# Nanobody variants against a PqqD family protein

The target was a PqqD family protein from Pseudooceanicola.

Target sequence: MPYARSVAGYDLEAHSGGLILRARSGSTEHRLDRVSGLVYTFCDGRTSNCEIAGYLAMILGDAAPGPREMDRIITRLSLLGLVEVQPSASAA

Starting nanobody, numbered sequentially along the chain: QVQLVESGGGLVRPGGSLRLSCAASGSGLDLIFMGWYRQAPGKQRELVARIVRDVFLEYADSVKGRFTISRDNAKNAVYLQMNSLKPEDTAVYYCNALDRPDKGREYWGQGTQVTVSS

The predicted pose of the binder on its target:
Amino acid sequence: MPYARSVAGYDLEAHSGGLILRARSGSTEHRLDRVSGLVYTFCDGRTSNCEIAGYLAMILGDAAPGPREMDRIITRLSLLGLVEVQPSASAA
Amino acid sequence: QVQLVESGGGLVRPGGSLRLSCAASGSGLDLIFMGWYRQAPGKQRELVARIVRDVFLEYADSVKGRFTISRDNAKNAVYLQMNSLKPEDTAVYYCNALDRPDKGREYWGQGTQVTVSS
């Protein structure tokens, strides 16, 4: 199962239903909806995308992303430069 | 195995305040969320407040602006500051947590009674 690792250098702030990532240097800011923000918080390079989906099912119930939507979220985060996708887990 | 111990309940007058505490104990804890549910007699248990992934705060609409949830990660504890209490807040309040090492198993405290009455 693929893994994603968050790119360092952002401070996190929850807002009304989502997450704001503010770069510690510069003025870059990313705004994520609640589901994408939750996915981001689990992207540590050691939790597979499948495992993240399982945790989201327990947090969000029926609103949790299915496998295709999970893949789309990870791809979007990667295109924004917020995560790096890996085929295998990072070393601890 | 996780144990949740609540404290801080009691009897207060309308407009009063209480602070609930819940501590989680166990080895290897990695808590995905901690929070509070409540259940009044004859009603279903409902979410009051929850902290998810240490960053997302969730509140029931009926308590927004009056209740504040906070967490002490070093102690694996969560606190619920309850201000401007109303008779409608009378319920048993339960601590609730989801722990990652138990494959996301939910845990519940025994509950603490909060009674708001003149």

All structures and effects on binding described here were predicted by a model, and none was measured in a laboratory.

## Contacts around target T41 and F42

Trial 1 made the changes I32W/R53T/V55M, and the variant was far inferior to the starting sequence by the score. Binder I32, in CDR1, had rested against target F42, Y55 and I59, while R53, in CDR2, had hydrogen-bonded to the side chain and backbone of target T41. No reliable pose emerged. Tryptophan may have been too bulky for that hydrophobic patch, or threonine too short for those bonds.

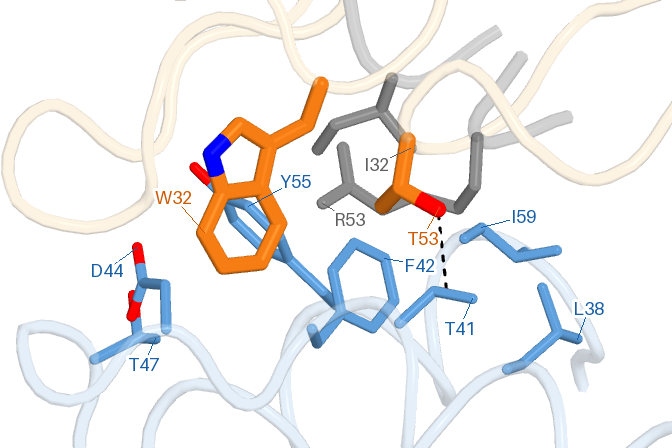
I32W and R53T near target T41, F42 and Y55, with old side chains gray, new ones orange and target residues blue. The close-ups each come from a single predicted structure, whose polar contacts are dashed; only those that persist from model to model count as bonds in the text.

With R53Y/V55E/L98I/R100N in trial 2, the modelled interface deteriorated sharply, and the binder could not be placed with confidence. Besides replacing R53, the variant removed the charge with which binder R100, in CDR3, had formed a salt bridge to target D44. Both polar anchors were thus altered at once.

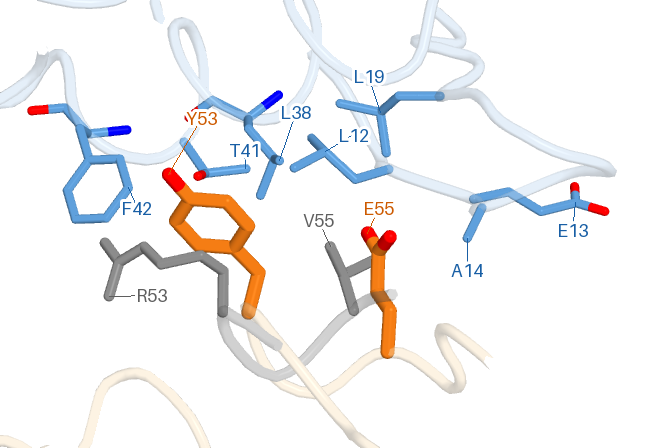
R53Y and V55E laid onto the parent pose, near target L12, A14, T41 and F42.

Trial 3, V55R/R100P/G104N, was also much inferior by the score. The new CDR2 arginine reached target L12 and T41, but proline at binder position 100 kept only the contact with target Y55, giving up the D44 salt bridge and a hydrogen bond to T47. Binder R53 lost its bonds to T41 too. The added packing apparently could not make up for these losses.

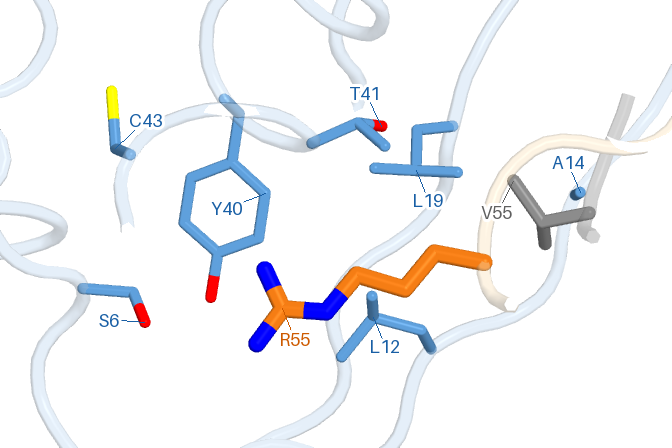
V55R near target L12, A14 and T41.

## CDR2 between the target's strands and helix

In trial 4, I32E/F56R/R100L caused a large deterioration of the modelled interface. Binder F56, in CDR2, had lain between target A14, G18 and L19 on one side and helical G37 and L38 on the other. Charges now replaced both this ring and I32, probably a poor match for such nonpolar surroundings, and no dependable pose was found.

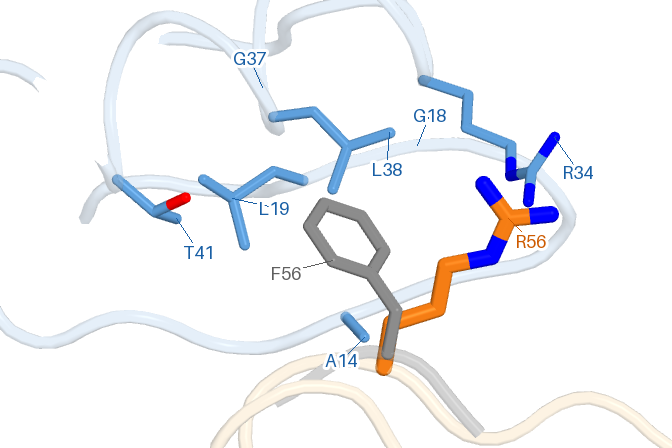
F56R laid onto the parent pose, near target A14, L19, G37 and L38.

Trial 5 tested R50D/R53T/V55Y/F56T, which proved far inferior by the score. Binder R50, in CDR2, had sat near the like charge of target R34, so aspartate might have offered relief. However, the two threonines removed the F56 ring and shortened the side chain bonded to target T41. The pose was too uncertain to show whether the charge reversal helped.

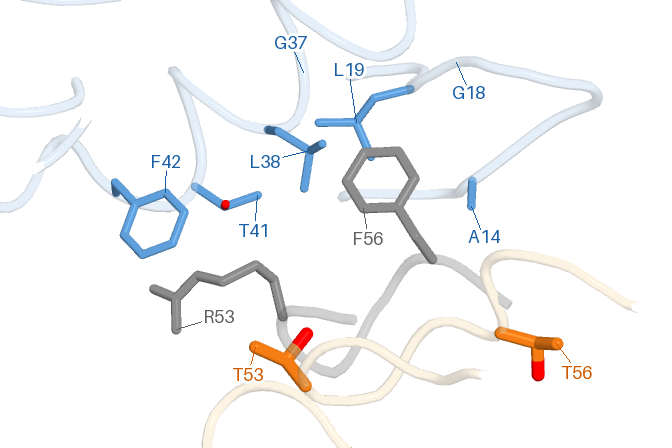
F56T and R53T laid onto the parent pose, near target L19, L38 and T41.

After V55H/F56I/L98R/G104D in trial 6, the modelled interface deteriorated greatly and had no settled arrangement. Isoleucine kept binder position 56 hydrophobic but lacked a broad, flat face to lay over target G37. In CDR3, a charge also replaced L98, which had touched target M58.

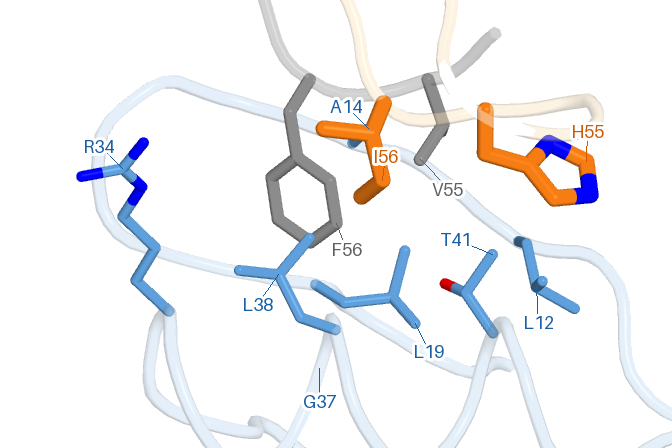
F56I and V55H near target A14, L19, G37 and L38.

The trial 7 variant, F33Y/V52G/R53S/L98E, was inferior by a wide margin in the score. Binder F33 in CDR1 and V52 in CDR2 had both leaned on target I59. Glycine removed one of those side chains, and serine may have fallen short of target T41, although no trustworthy pose was available to check this.

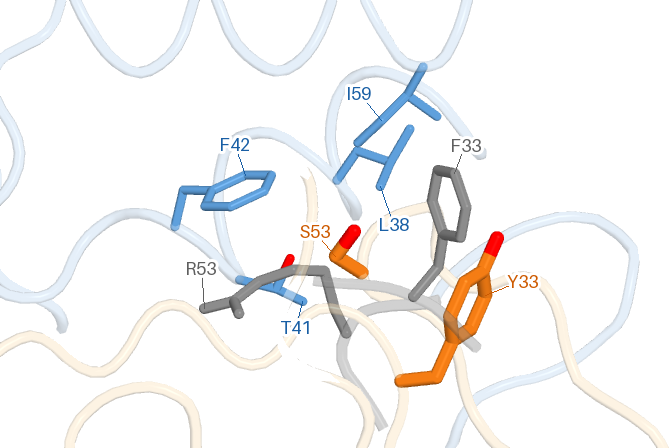
R53S and F33Y near target T41, F42 and I59.

Trial 8 introduced R53K/F56W/L98W/G104E and was about level by the score, so the parent sequence stayed. Binder W56 kept the phenylalanine's contacts, added target R34 and hydrogen-bonded to T41. Binder K53 traded the arginine's T41 bonds for a salt bridge to target D44, and W98 still touched M58. Binder residues 32 and 52 lost contact with target I59, so gains and losses may have cancelled.

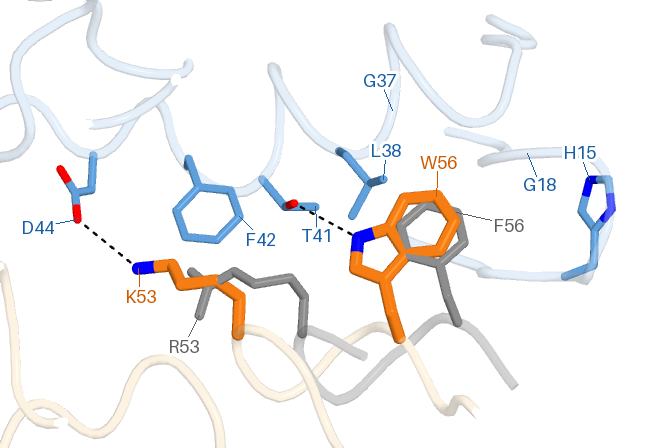
F56W and R53K near target G37, L38, T41 and D44.

For R50Q/V52R/R53H/R100A, trial 9, the modelled interface deteriorated severely. Binder position 52, previously against hydrophobic target I59, now carried a long charged side chain, while alanine at 100 could not pair with target D44. The model found no convincing placement.

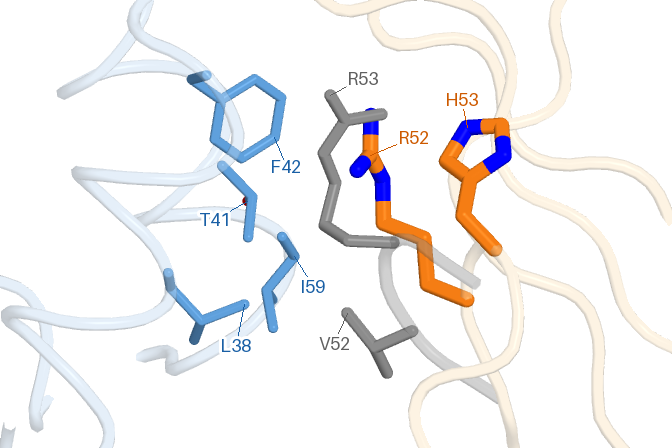
R53H and V52R laid onto the parent pose, near target T41, F42 and I59.

## Contacts with target D44, Y55 and I59

Trial 10 combined V52I/R53Q/R100K and was superior by the score, becoming the parent sequence. Binder I52 stayed against target I59, and Q53 reproduced both hydrogen bonds to T41, showing that these needed no positive charge. Binder K100 preserved the D44 salt bridge and T47 hydrogen bond, adding packing against T47 and a backbone hydrogen bond to target Y55. Each change retained its position's role, but their separate contributions were unresolved.

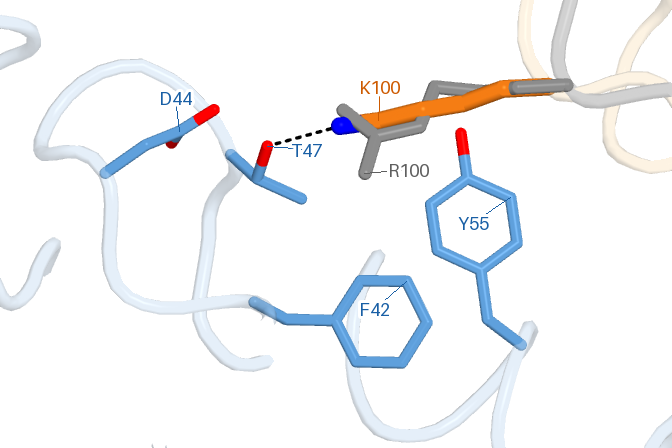
R100K near target F42, D44, T47 and Y55.

With F33S/I52V/V55Q in trial 11, the modelled interface deteriorated. Serine at binder position 33 no longer reached target I59, and Q53 lost one bond to T41. Binder V52 touched target L38 as well as I59, while Q55 shifted from A14 to L12. Losing the aromatic cover over I59 was one plausible cost.

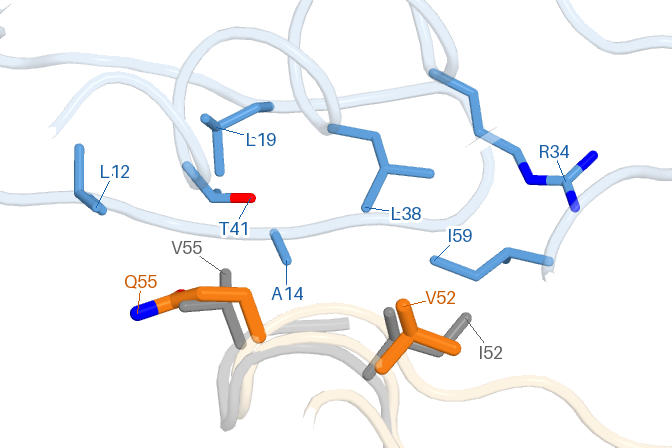
I52V and V55Q near target L12, A14, L38 and I59.

Trial 12, I32V/I52F/F56L/L98G, was greatly inferior by the score and gave no reliable pose. Three changes swapped one hydrophobic side chain for another, and the fourth removed the one against target M58. Hydrophobicity alone may not have been enough around target F42, I59 and G37, where shape probably mattered too.

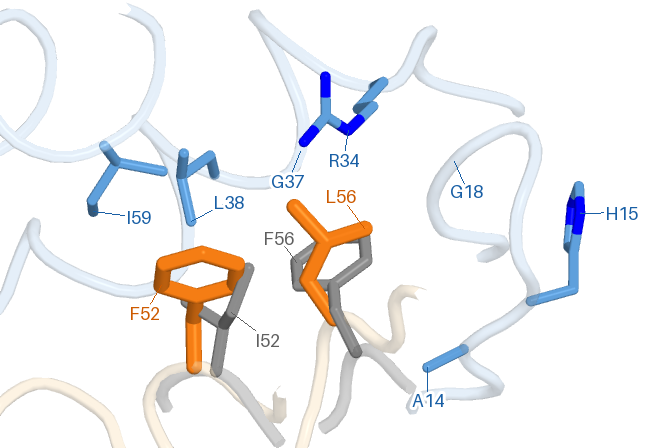
F56L and I52F near target A14, G37, L38 and I59.

R50I/V55F/F56Y/K100W followed in trial 13, and the modelled interface deteriorated heavily. The changes replaced binder R50, by then hydrogen-bonded to the backbone of target I59, and removed the charge facing D44. With the pose uncertain, the effect of tyrosine's extra hydroxyl at binder position 56 could not be judged.

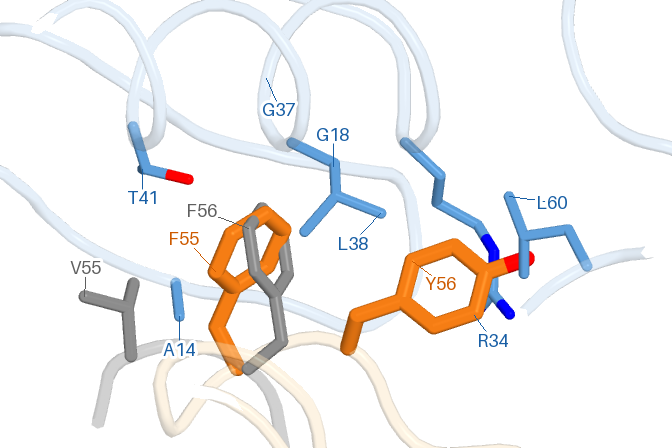
F56Y and V55F near target A14, G37 and L38.

In trial 14, Q53N/D54N/E58D/L98A left the modelled interface about as good as before and was not carried forward. Binder N53 kept the bond to the target T41 side chain but lost the one to its backbone. Binder D58, in CDR2, still paired with target R34, N54 made no lasting contact, and A98 only grazed M58. Modest shortening appeared tolerable at these sites.

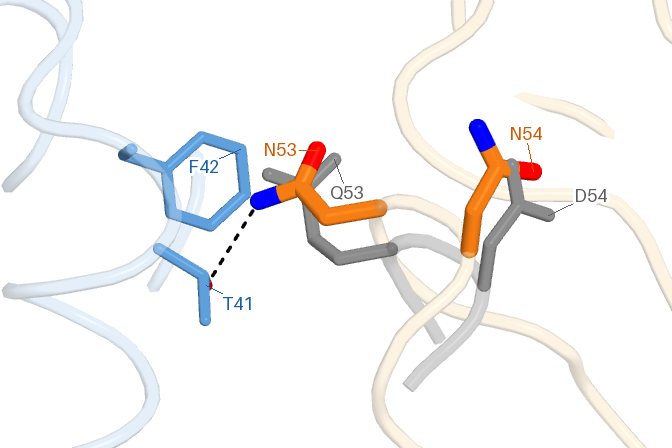
Q53N and D54N near target T41 and F42.

Trial 15 applied I32S/R50Y/I52M, a variant far inferior by the score. Binder S32 only brushed target F42, where isoleucine had covered F42, Y55 and I59. Binder M52 touched L38 instead of I59, and Y50 packed against I59 without the arginine's hydrogen bond. Unchanged K100 lost its links to target D44 and T47, and Q53 lost a T41 bond, suggesting a disturbance beyond the changed residues.

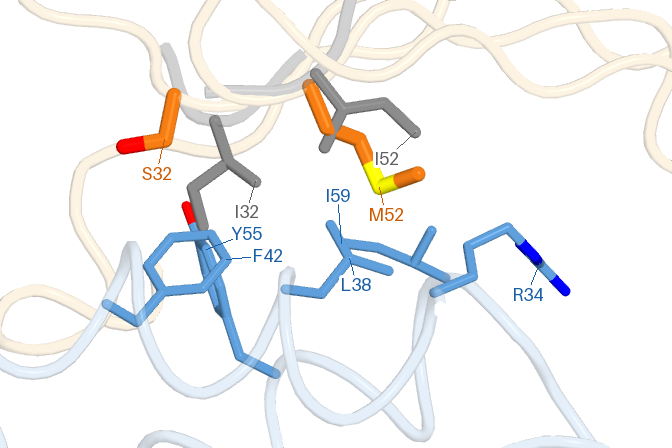
I52M and I32S near target L38, F42, Y55 and I59.

With Q53V/F56K/K100W/G104V in trial 16 came a steep deterioration of the modelled interface, which could not be resolved confidently. The valine side chain at binder position 53 could not hydrogen-bond to target T41, lysine put a charge in the nonpolar site of F56, and tryptophan could form no salt bridge with target D44.

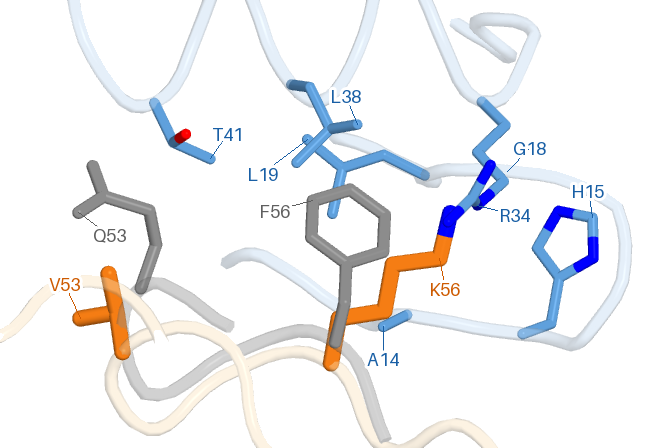
F56K and Q53V laid onto the parent pose, near target A14, L19, L38 and T41.

## The edges at target L12 and M58

Trial 17 made the changes V55I/L98A/D99N/E106Q; the modelled interface improved, and the variant became the parent sequence. Binder I55 extended the valine's contact with target A14 to L12, a suitable nonpolar partner. In CDR3, A98 and Q106 both touched target M58, while N99 made no steady contact. Binder K100 gained packing on target F42 but lost its T47 bond. Since L98A had also appeared in the level trial 14, the gain may have come from the longer isoleucine or the removal of two negative charges.

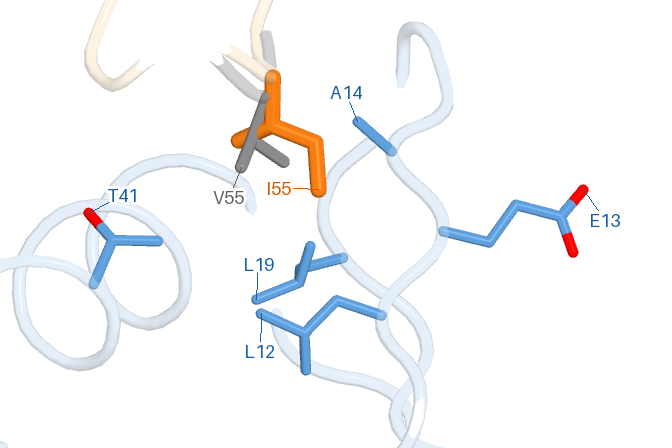
V55I near target L12, A14 and L19.

Trial 18, D54G/P101N/K103G/G104F, was superior by the score and was carried forward. In CDR3, binder G104 had only skimmed the target, whereas phenylalanine lay across helical G54, Y55 and M58. A target glycine leaves room for a ring to approach a helix closely, which may explain the fit. Binder N101 added a backbone hydrogen bond to target Y55, and neither new glycine made a lasting contact. Binder I32 regained the target I59 contact lost in trial 17, while F33 and Q106 let go of M58.

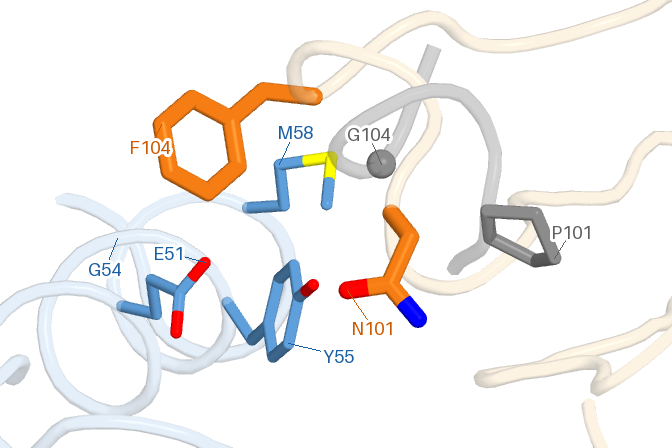
G104F and P101N near target G54, Y55 and M58.

## What the target asks of a binder

The best design accumulated the changes of trials 10, 17 and 18. It was far superior to the start by the score, and its interface was predicted with confidence.

Final sequence: QVQLVESGGGLVRPGGSLRLSCAASGSGLDLIFMGWYRQAPGKQRELVARIIQGIFLEYADSVKGRFTISRDNAKNAVYLQMNSLKPEDTAVYYCNAANKNDGFRQYWGQGTQVTVSS

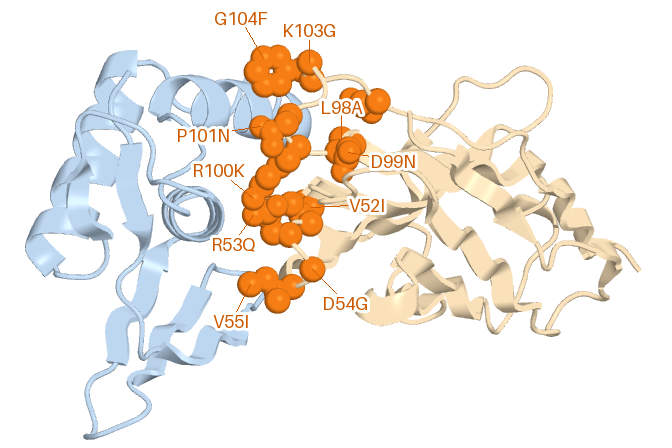
The final complex, with the target pale blue, the binder pale orange and side chains that differ from the start as orange spheres.

The predictions favored hydrophobic cover of target F42, Y55 and I59 by binder I32, F33 and I52, with isoleucine at binder position 55 reaching the strand residues L12 and A14. They also favored aromatic rings over the two helical glycines: binder F56 at target G37, where tryptophan was tolerated, and F104 at target G54. Binder position 98 could be as small as alanine.

The preferred polar contacts were glutamine at binder position 53 for target T41, a positive side chain at 100 for target D44, and an acidic one at 58 for target R34. Binder R50 and N101 supplied further hydrogen bonds to target I59 and Y55.

The predictions argued against replacing binder I32 or R50, putting a nonaromatic residue at 56, or removing the charge at 100, since every such variant fared far worse. Because changes always came in groups, these preferences remain inferences rather than isolated effects.